The starting design is a nanobody (VHH) of 126 residues, set against a helical surface of a GYD domain-containing protein from Pseudomonadota. The structures and effects reported here come from a predictive model rather than from measurement, and real binding may differ.

Target sequence: MSYVTVSNWNLESWDDSMLGIAQDKFVPMIQALGATTVSMVRTGDLSMMVVTHYPDGETAKIAAEKISEIRSEAAAEFSMSLVSVQAGEVLASG

Starting design: QVQLQESGGGLVQAGGSLRLSCAASGSDFLFNSVGWYRQAPGKEREFVAGITLFDKIKYADSVKGRFTISRDNAKNTVYLQMNSLKPEDTAVYYCAVRLLSRGPINLGDESDYNYWGQGTQVTVSS

Computed backbone of the complex, before any changes:
Amino acid sequence: MSYVTVSNWNLESWDDSMLGIAQDKFVPMIQALGATTVSMVRTGDLSMMVVTHYPDGETAKIAAEKISEIRSEAAAEFSMSLVSVQAGEVLASG
Amino acid sequence: QVQLQESGGGLVQAGGSLRLSCAASGSDFLFNSVGWYRQAPGKEREFVAGITLFDKIKYADSVKGRFTISRDNAKNTVYLQMNSLKPEDTAVYYCAVRLLSRGPINLGDESDYNYWGQGTQVTVSS
Repeated sequence: MSYVTVSNWNLESWDDSMLGIAQDKFVPMIQALGATTVSMVRTGDLSMMVVTHYPDGETAKIAAEKISEIRSEAAAEFSMSLVSVQAGEVLASG
Repeated sequence: QVQLQESGGGLVQAGGSLRLSCAASGSDFLFNSVGWYRQAPGKEREFVAGITLFDKIKYADSVKGRFTISRDNAKNTVYLQMNSLKPEDTAVYYCAVRLLSRGPINLGDESDYNYWGQGTQVTVSS
């Protein structure tokens, strides 16, 4: 069954380069760890959500340590704070 | 485990240009931060330029405007383009890699890097 993680973030500010870096570096980096899609979603003036799909929970589990390290580097580099992470199997989709 | 190979060094006249390359095996530069350091005879090793895994770049003041760091992830290679070379740029140049870890990298802190290349000699004649 496919598997999804959702991380929520607060930002101190929007860096002008963030969208380019997200598209050119962050997304390919996460896909190299086995993600099928990665979406960065603006949820407020200084907040965003990252939604990551994996083909199964085992792929997500194998990626988890590197994902945690990437989050730490991103938090420091872009002055962002991780608020929460939720994860689970996809029970229905369309 | 990670092997780094610098190349592109040599002898050049002042005002000239060289491009150094650092190629890696055993690690994918997509996940790594990379730094260039140099050591002249009788001197401490010093930071030259670095690039984070998110492509944020830092230069030492002495090379700003003359040196450019870049990366080519398809070739697993990082470059240091050195223009307007001066005799004081003469040194052995080292490539260093920091593997992905928890916490920010200080590109100018030697202790943040996990693996180092063997170095390539750059000699700038006056």

Residues are numbered sequentially along each chain, not by an antibody scheme. In CDR1, L30 and F31 rest on target M29, with F31 also reaching L33. In CDR2, L53 and F54 lie against the same methionine and its surroundings, T52 and K56 hydrogen-bond to target E77, and D55 forms a salt bridge with target K25, which is also near the like-charged framework residue R71. From CDR3, R98 pairs with target E73, L100 lies along the helix carrying it, and P104 touches target A76. Each step modifies the working design, the best one so far, and is compared with it.

The first step is T52K, in CDR2, where the threonine hydrogen-bonds to target E77 and sits against it. The substitution is predicted to be deleterious, and the starting design is kept. The model cannot place the variant reliably. Lysine would complement the glutamate's charge, but it may be too long to replace a short, close-range hydrogen bond.

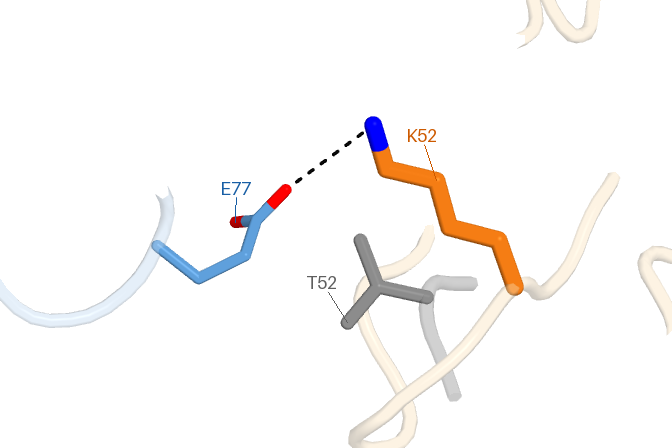
T52K beside target E77, with the old side chain in gray, the new one in orange and target residues in blue. Throughout, dashed lines are the polar contacts of just the one model drawn; the discussion ignores those that don't recur across predictions.

The next step combines K56N in CDR2 with R102G in CDR3. K56 hydrogen-bonds to the backbone of target E77 and lies against E77 and F78, while R102 only grazes target S68 and S72. The pair is predicted to boost binding, and both enter the working design. N56 hydrogen-bonds to E77, and the backbone of G102 makes a new hydrogen bond to target E73. Binder F54 trades target I21 for F26, binder I105 meets E73, and binder P104 leaves A76. Glycine may let the loop settle closer to the helix, though this step cannot divide the credit.

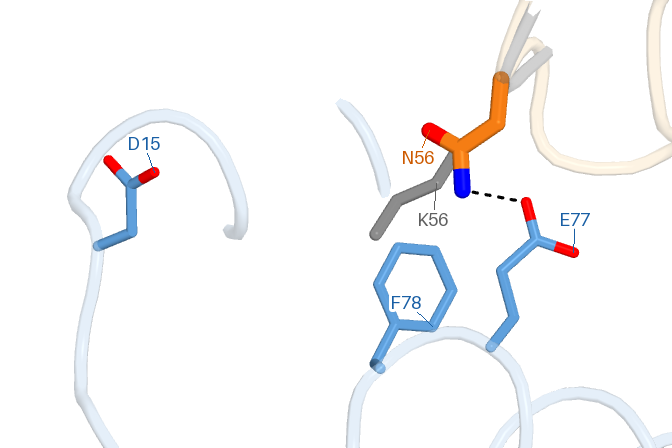
K56N with target D15, E77 and F78.

L100Q alters the CDR3 leucine lying across target K66, E69, I70 and E73. Predicted affinity is much lower, and the leucine stays. No dependable binding mode emerges. Leucine probably suits the patch because it covers I70 and the hydrocarbon stems of the charged residues, which a polar amide would do poorly.

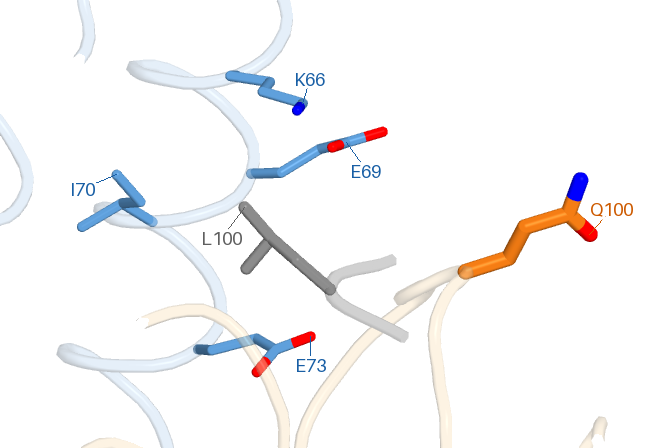
L100Q laid onto the earlier design's pose, with target K66, E69, I70 and E73.

R98D reverses the charge of the CDR3 residue that forms a salt bridge with target E73. The variant ranks far lower and is dropped. Its placement is uncertain, but the likely cost is twofold: the ion pair is gone, and a negative charge now faces an acidic helix.

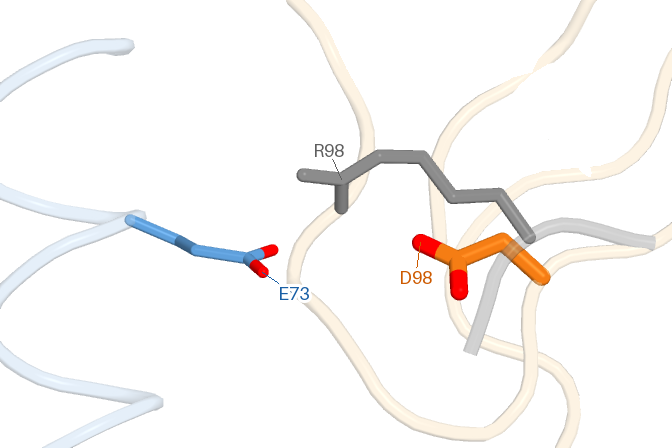
R98D laid onto the earlier design's pose, with target E73.

In CDR3, S101N replaces a serine whose backbone hydrogen-bonds to target E73. This is predicted to be beneficial and is carried forward. N101 makes the same backbone bond and nothing new appears, so the contacts do not explain the gain. Asparagine may favor the local shape of the loop.

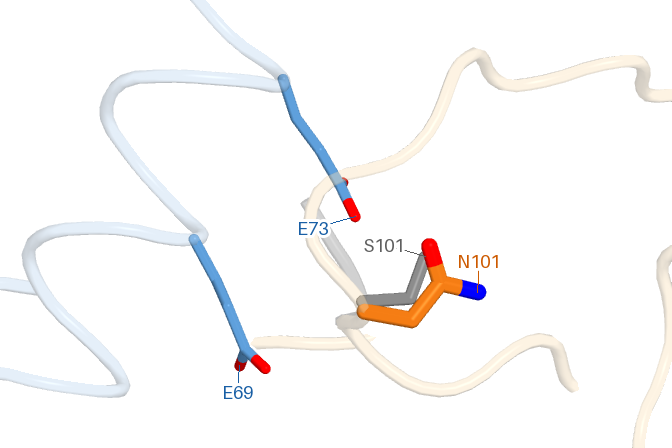
S101N with target E69 and E73.

G102S adds a small side chain to the neighboring glycine, whose backbone also bonds to target E73. It is predicted to diminish binding sharply, so glycine remains. S102 loses the bond and scarcely reaches E73, while binder N101 gains contact with target E69 and binder F31 loses target A32. The loop may need a backbone conformation that comes easily only to glycine.

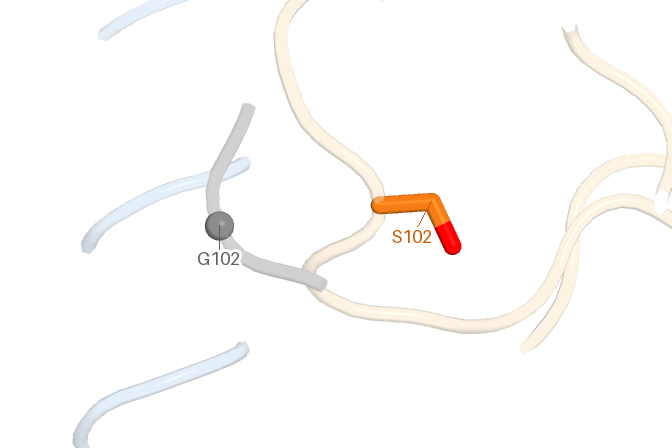
G102S, with the old binder laid onto the new pose and no target residue near enough to draw.

L53F puts an aromatic ring in place of the CDR2 leucine resting on target M29. The variant ranks far below the working design and is set aside. F53 keeps M29, reaches target E73 and makes a backbone hydrogen bond to target K25. However, binder T52 loses its hold on target E77, and binder F54 comes off M29. The ring seems to gain its contacts by displacing its neighbors.

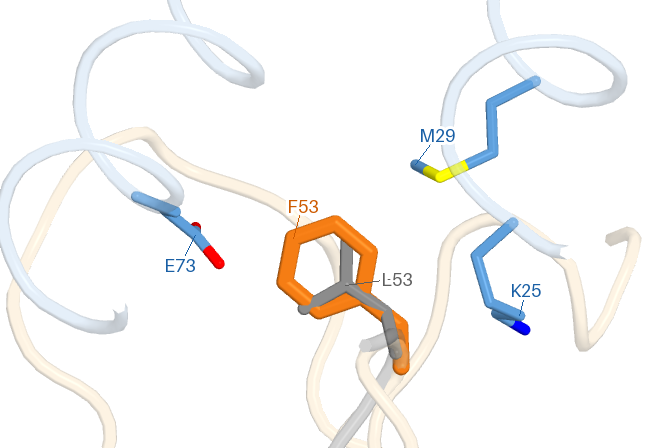
L53F with target K25, M29 and E73.

G102R restores the original arginine in place of the glycine bonded to target E73. Predicted affinity is far lower, and glycine is retained. As with serine, the backbone bond disappears and only a glancing contact with E73 remains, despite the complementary charge. This suggests that R102G contributed to the earlier paired gain, while the effect of K56N alone remains unknown.

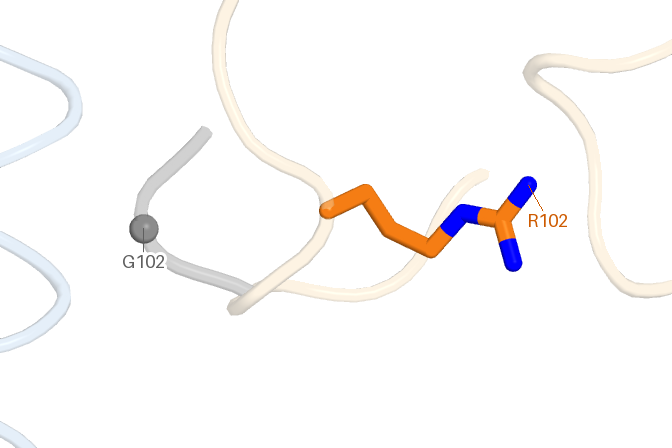
G102R, with the old binder laid onto the new pose and no target residue within drawing range.

N101W places a large ring system at the other CDR3 position whose backbone bonds to target E73. It is predicted to be strongly deleterious and is not kept. The model finds no convincing arrangement of the complex. Serine and asparagine both support the bond, so tryptophan may be too bulky for a loop this close to the helix.

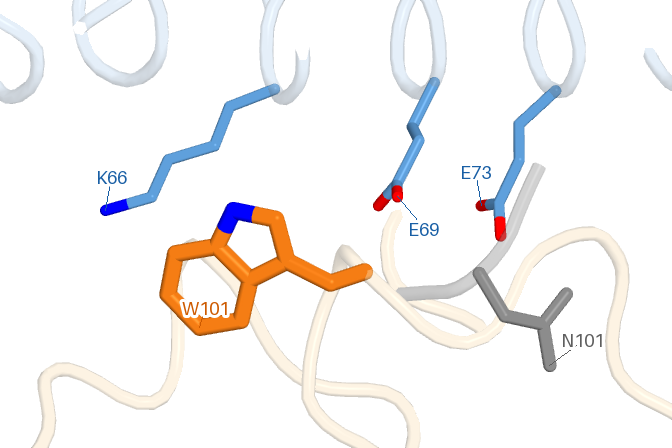
N101W with target K66, E69 and E73.

L30F in CDR1 and F54L in CDR2 are tried together. L30 touches target P28 and M29, and F54 nestles among target F26, M29, I70, E73, A74, E77 and F78. The double variant ranks much lower, and neither substitution is adopted. Its position on the target is unresolved. Leucine may underfill the space around F54, or phenylalanine may crowd position 30; the two cannot be separated here.

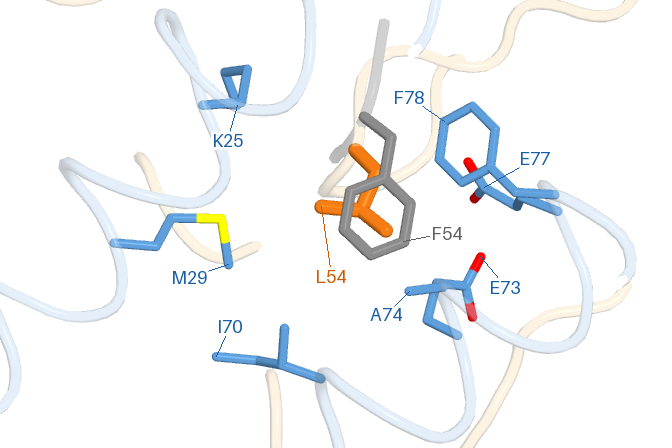
F54L with target K25, M29, I70, E73, A74, E77 and F78.

T52V exchanges the hydroxyl of the threonine bonded to target E77 for a methyl group. This is predicted to diminish binding greatly, and threonine stays. The docking becomes unreliable. Because valine has nearly the same shape, the loss points to the hydrogen bond as an important part of what threonine supplies.

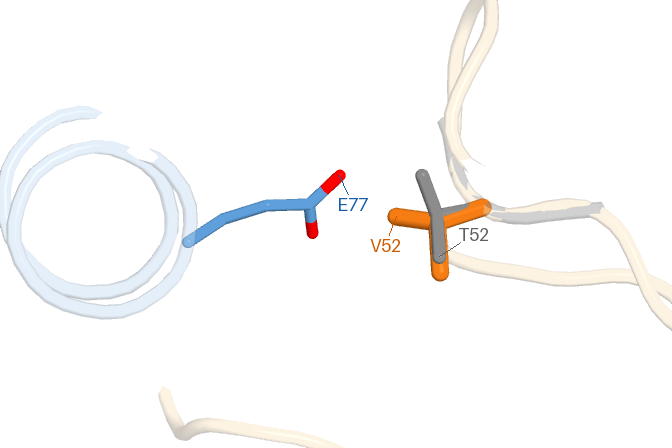
T52V laid onto the earlier design's pose, with target E77.

N101Y substitutes tyrosine for the CDR3 asparagine whose backbone bonds to target E73. The substitution ranks far lower and is discarded. As with tryptophan, the complex is poorly defined. Tyrosine's hydroxyl does not appear to offset its bulk, which supports a preference for small polar residues here.

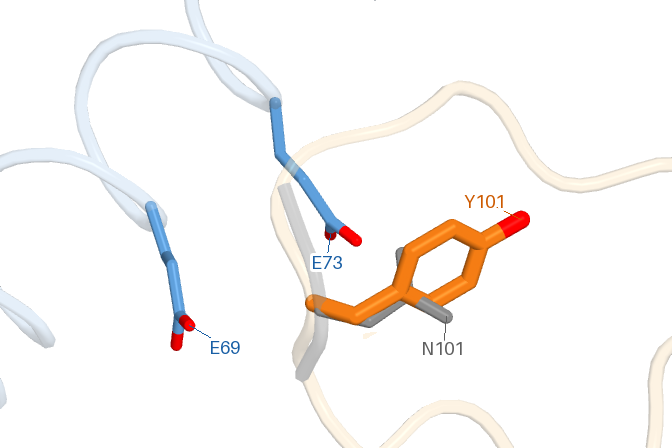
N101Y with target E69 and E73.

F31G removes the CDR1 ring that covers target M29, A32, L33 and I70. Predicted affinity falls steeply, so F31 is retained. The model no longer settles on a binding mode. Glycine would leave this nonpolar patch uncovered and might also loosen the loop.

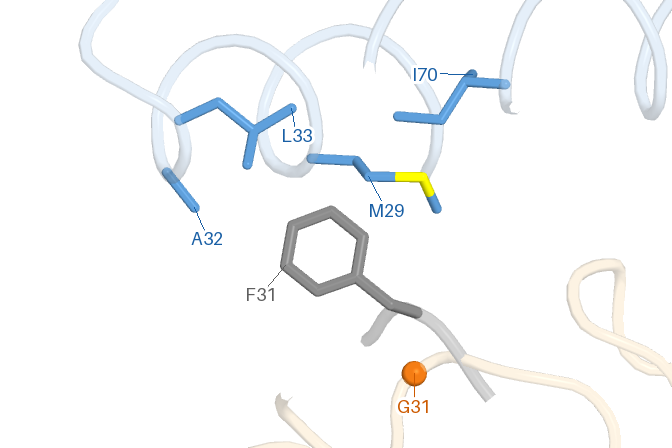
F31G with target M29, A32, L33 and I70.

T52D brings an acidic side chain to the threonine position that contacts target E77. It is predicted to be highly deleterious, leaving the working design unchanged. No trustworthy placement is found. Aspartate would be expected to repel the glutamate and normally cannot donate a hydrogen bond to it. Together with lysine and valine, this suggests the site needs a short hydrogen-bond donor.

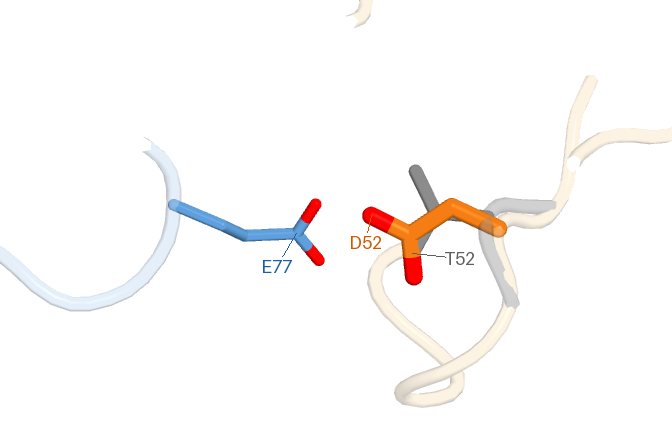
T52D laid onto the earlier design's pose, with target E77.

D55N in CDR2 is paired with L100I in CDR3. D55 lies against target K25 in a salt bridge, and L100 spans target K66, E69, I70 and E73. The combination ranks far lower and is left behind. Its geometry is uncertain. Asparagine gives up the charge that pairs with K25, and isoleucine branches closer to the backbone than leucine, so either or both could be responsible.

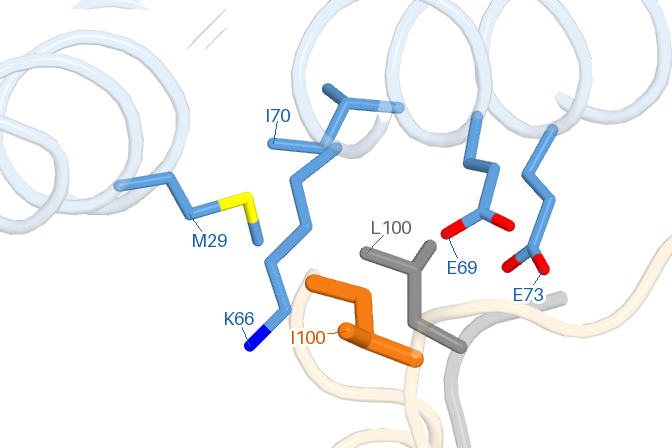
L100I laid onto the earlier design's pose, with target M29, K66, E69, I70 and E73.

L53V shortens the CDR2 leucine that touches target M29. The substitution is predicted to be about neutral, and the working design keeps leucine. V53 still meets M29, although binder F31 loses contact with target I70. A modest aliphatic side chain appears sufficient here, whereas phenylalanine disturbs the loop.

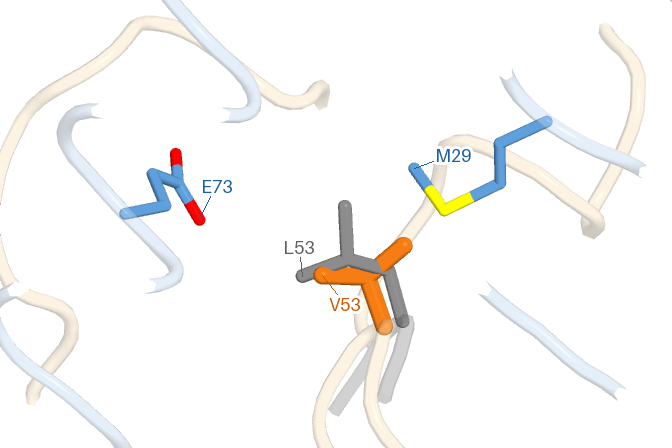
L53V with target M29 and E73.

F54R introduces a positive charge at the CDR2 ring surrounded by target F26, M29, I70, E73, A74, E77 and F78. It is predicted to diminish binding severely and is not taken up. The model cannot seat the variant with any certainty. Despite the nearby glutamates, the pocket is largely nonpolar and probably accommodates a charged group poorly.

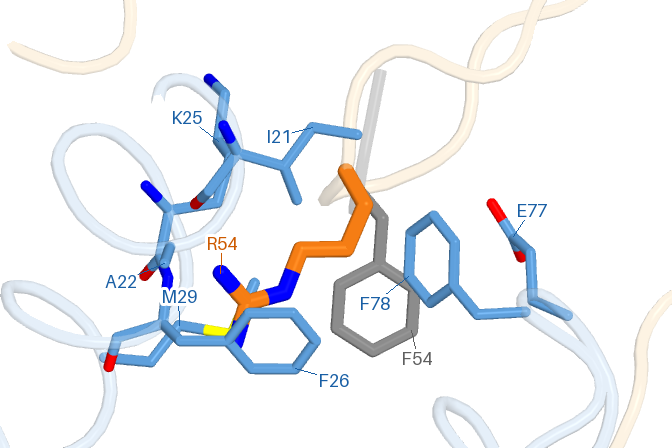
F54R laid onto the earlier design's pose, with target I21, A22, K25, F26, M29, E77 and F78.

G103R gives a long basic side chain to a CDR3 glycine that just brushes target E73. Predicted affinity is higher, and the substitution joins the working design. R103 itself still hardly contacts E73, but binder P104 regains target A76. A shift in the loop or longer-range attraction to the acidic helix could contribute, though the contacts do not settle the cause.

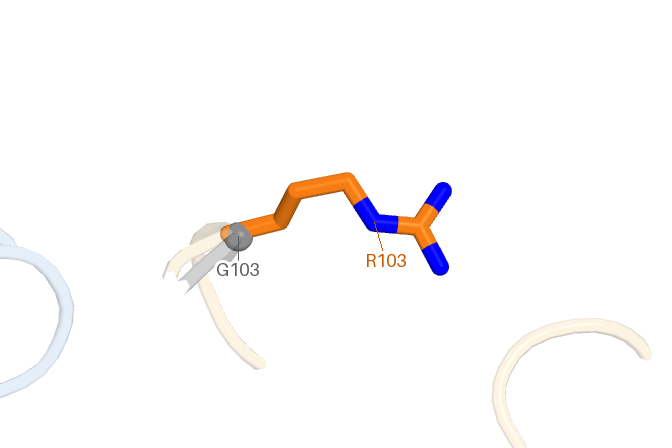
G103R, with no target residue close enough to be drawn.

This last variant is the best overall. It carries K56N, S101N, R102G and G103R, ranks far higher than the starting design, and has a confidently predicted interface.

Final design: QVQLQESGGGLVQAGGSLRLSCAASGSDFLFNSVGWYRQAPGKEREFVAGITLFDNIKYADSVKGRFTISRDNAKNTVYLQMNSLKPEDTAVYYCAVRLLNGRPINLGDESDYNYWGQGTQVTVSS

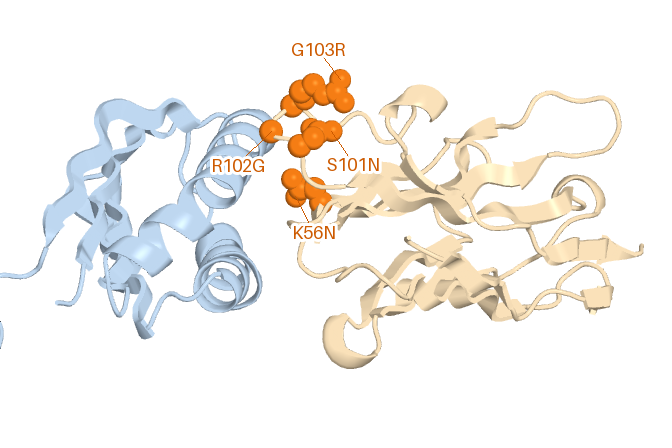
The whole final complex, with the target in pale blue, the binder in pale orange and the side chains that differ from the start as orange spheres.

The predictions favor a binder that covers this target's nonpolar surface and meets the charged residues around it with closely fitted partners. Binder F31 and F54 supply aromatic rings for the region around target M29 and I70, L100 supplies a nonpolar side chain along the helix, and position 53 takes leucine or valine. Target E77 is best met by a short hydrogen-bond donor, threonine, at binder position 52. Target E73 is best met by binder R98 and the backbone of positions 101 and 102, with asparagine preferred at 101, glycine at 102 and arginine favored over glycine at 103. Binder L30, N56 and D55, the last paired with target K25, also belong to the interface, but were changed only alongside other substitutions.

The predictions disfavor aromatic bulk at binder positions 53 and 101, side chains at 102, acidic residues facing target E73 or E77, and removing the ring at 31 or putting polar groups at 54 or 100. Positive charge alone is not enough on this acidic surface: lysine at 52 and arginine at 54 or 102 all lower predicted affinity.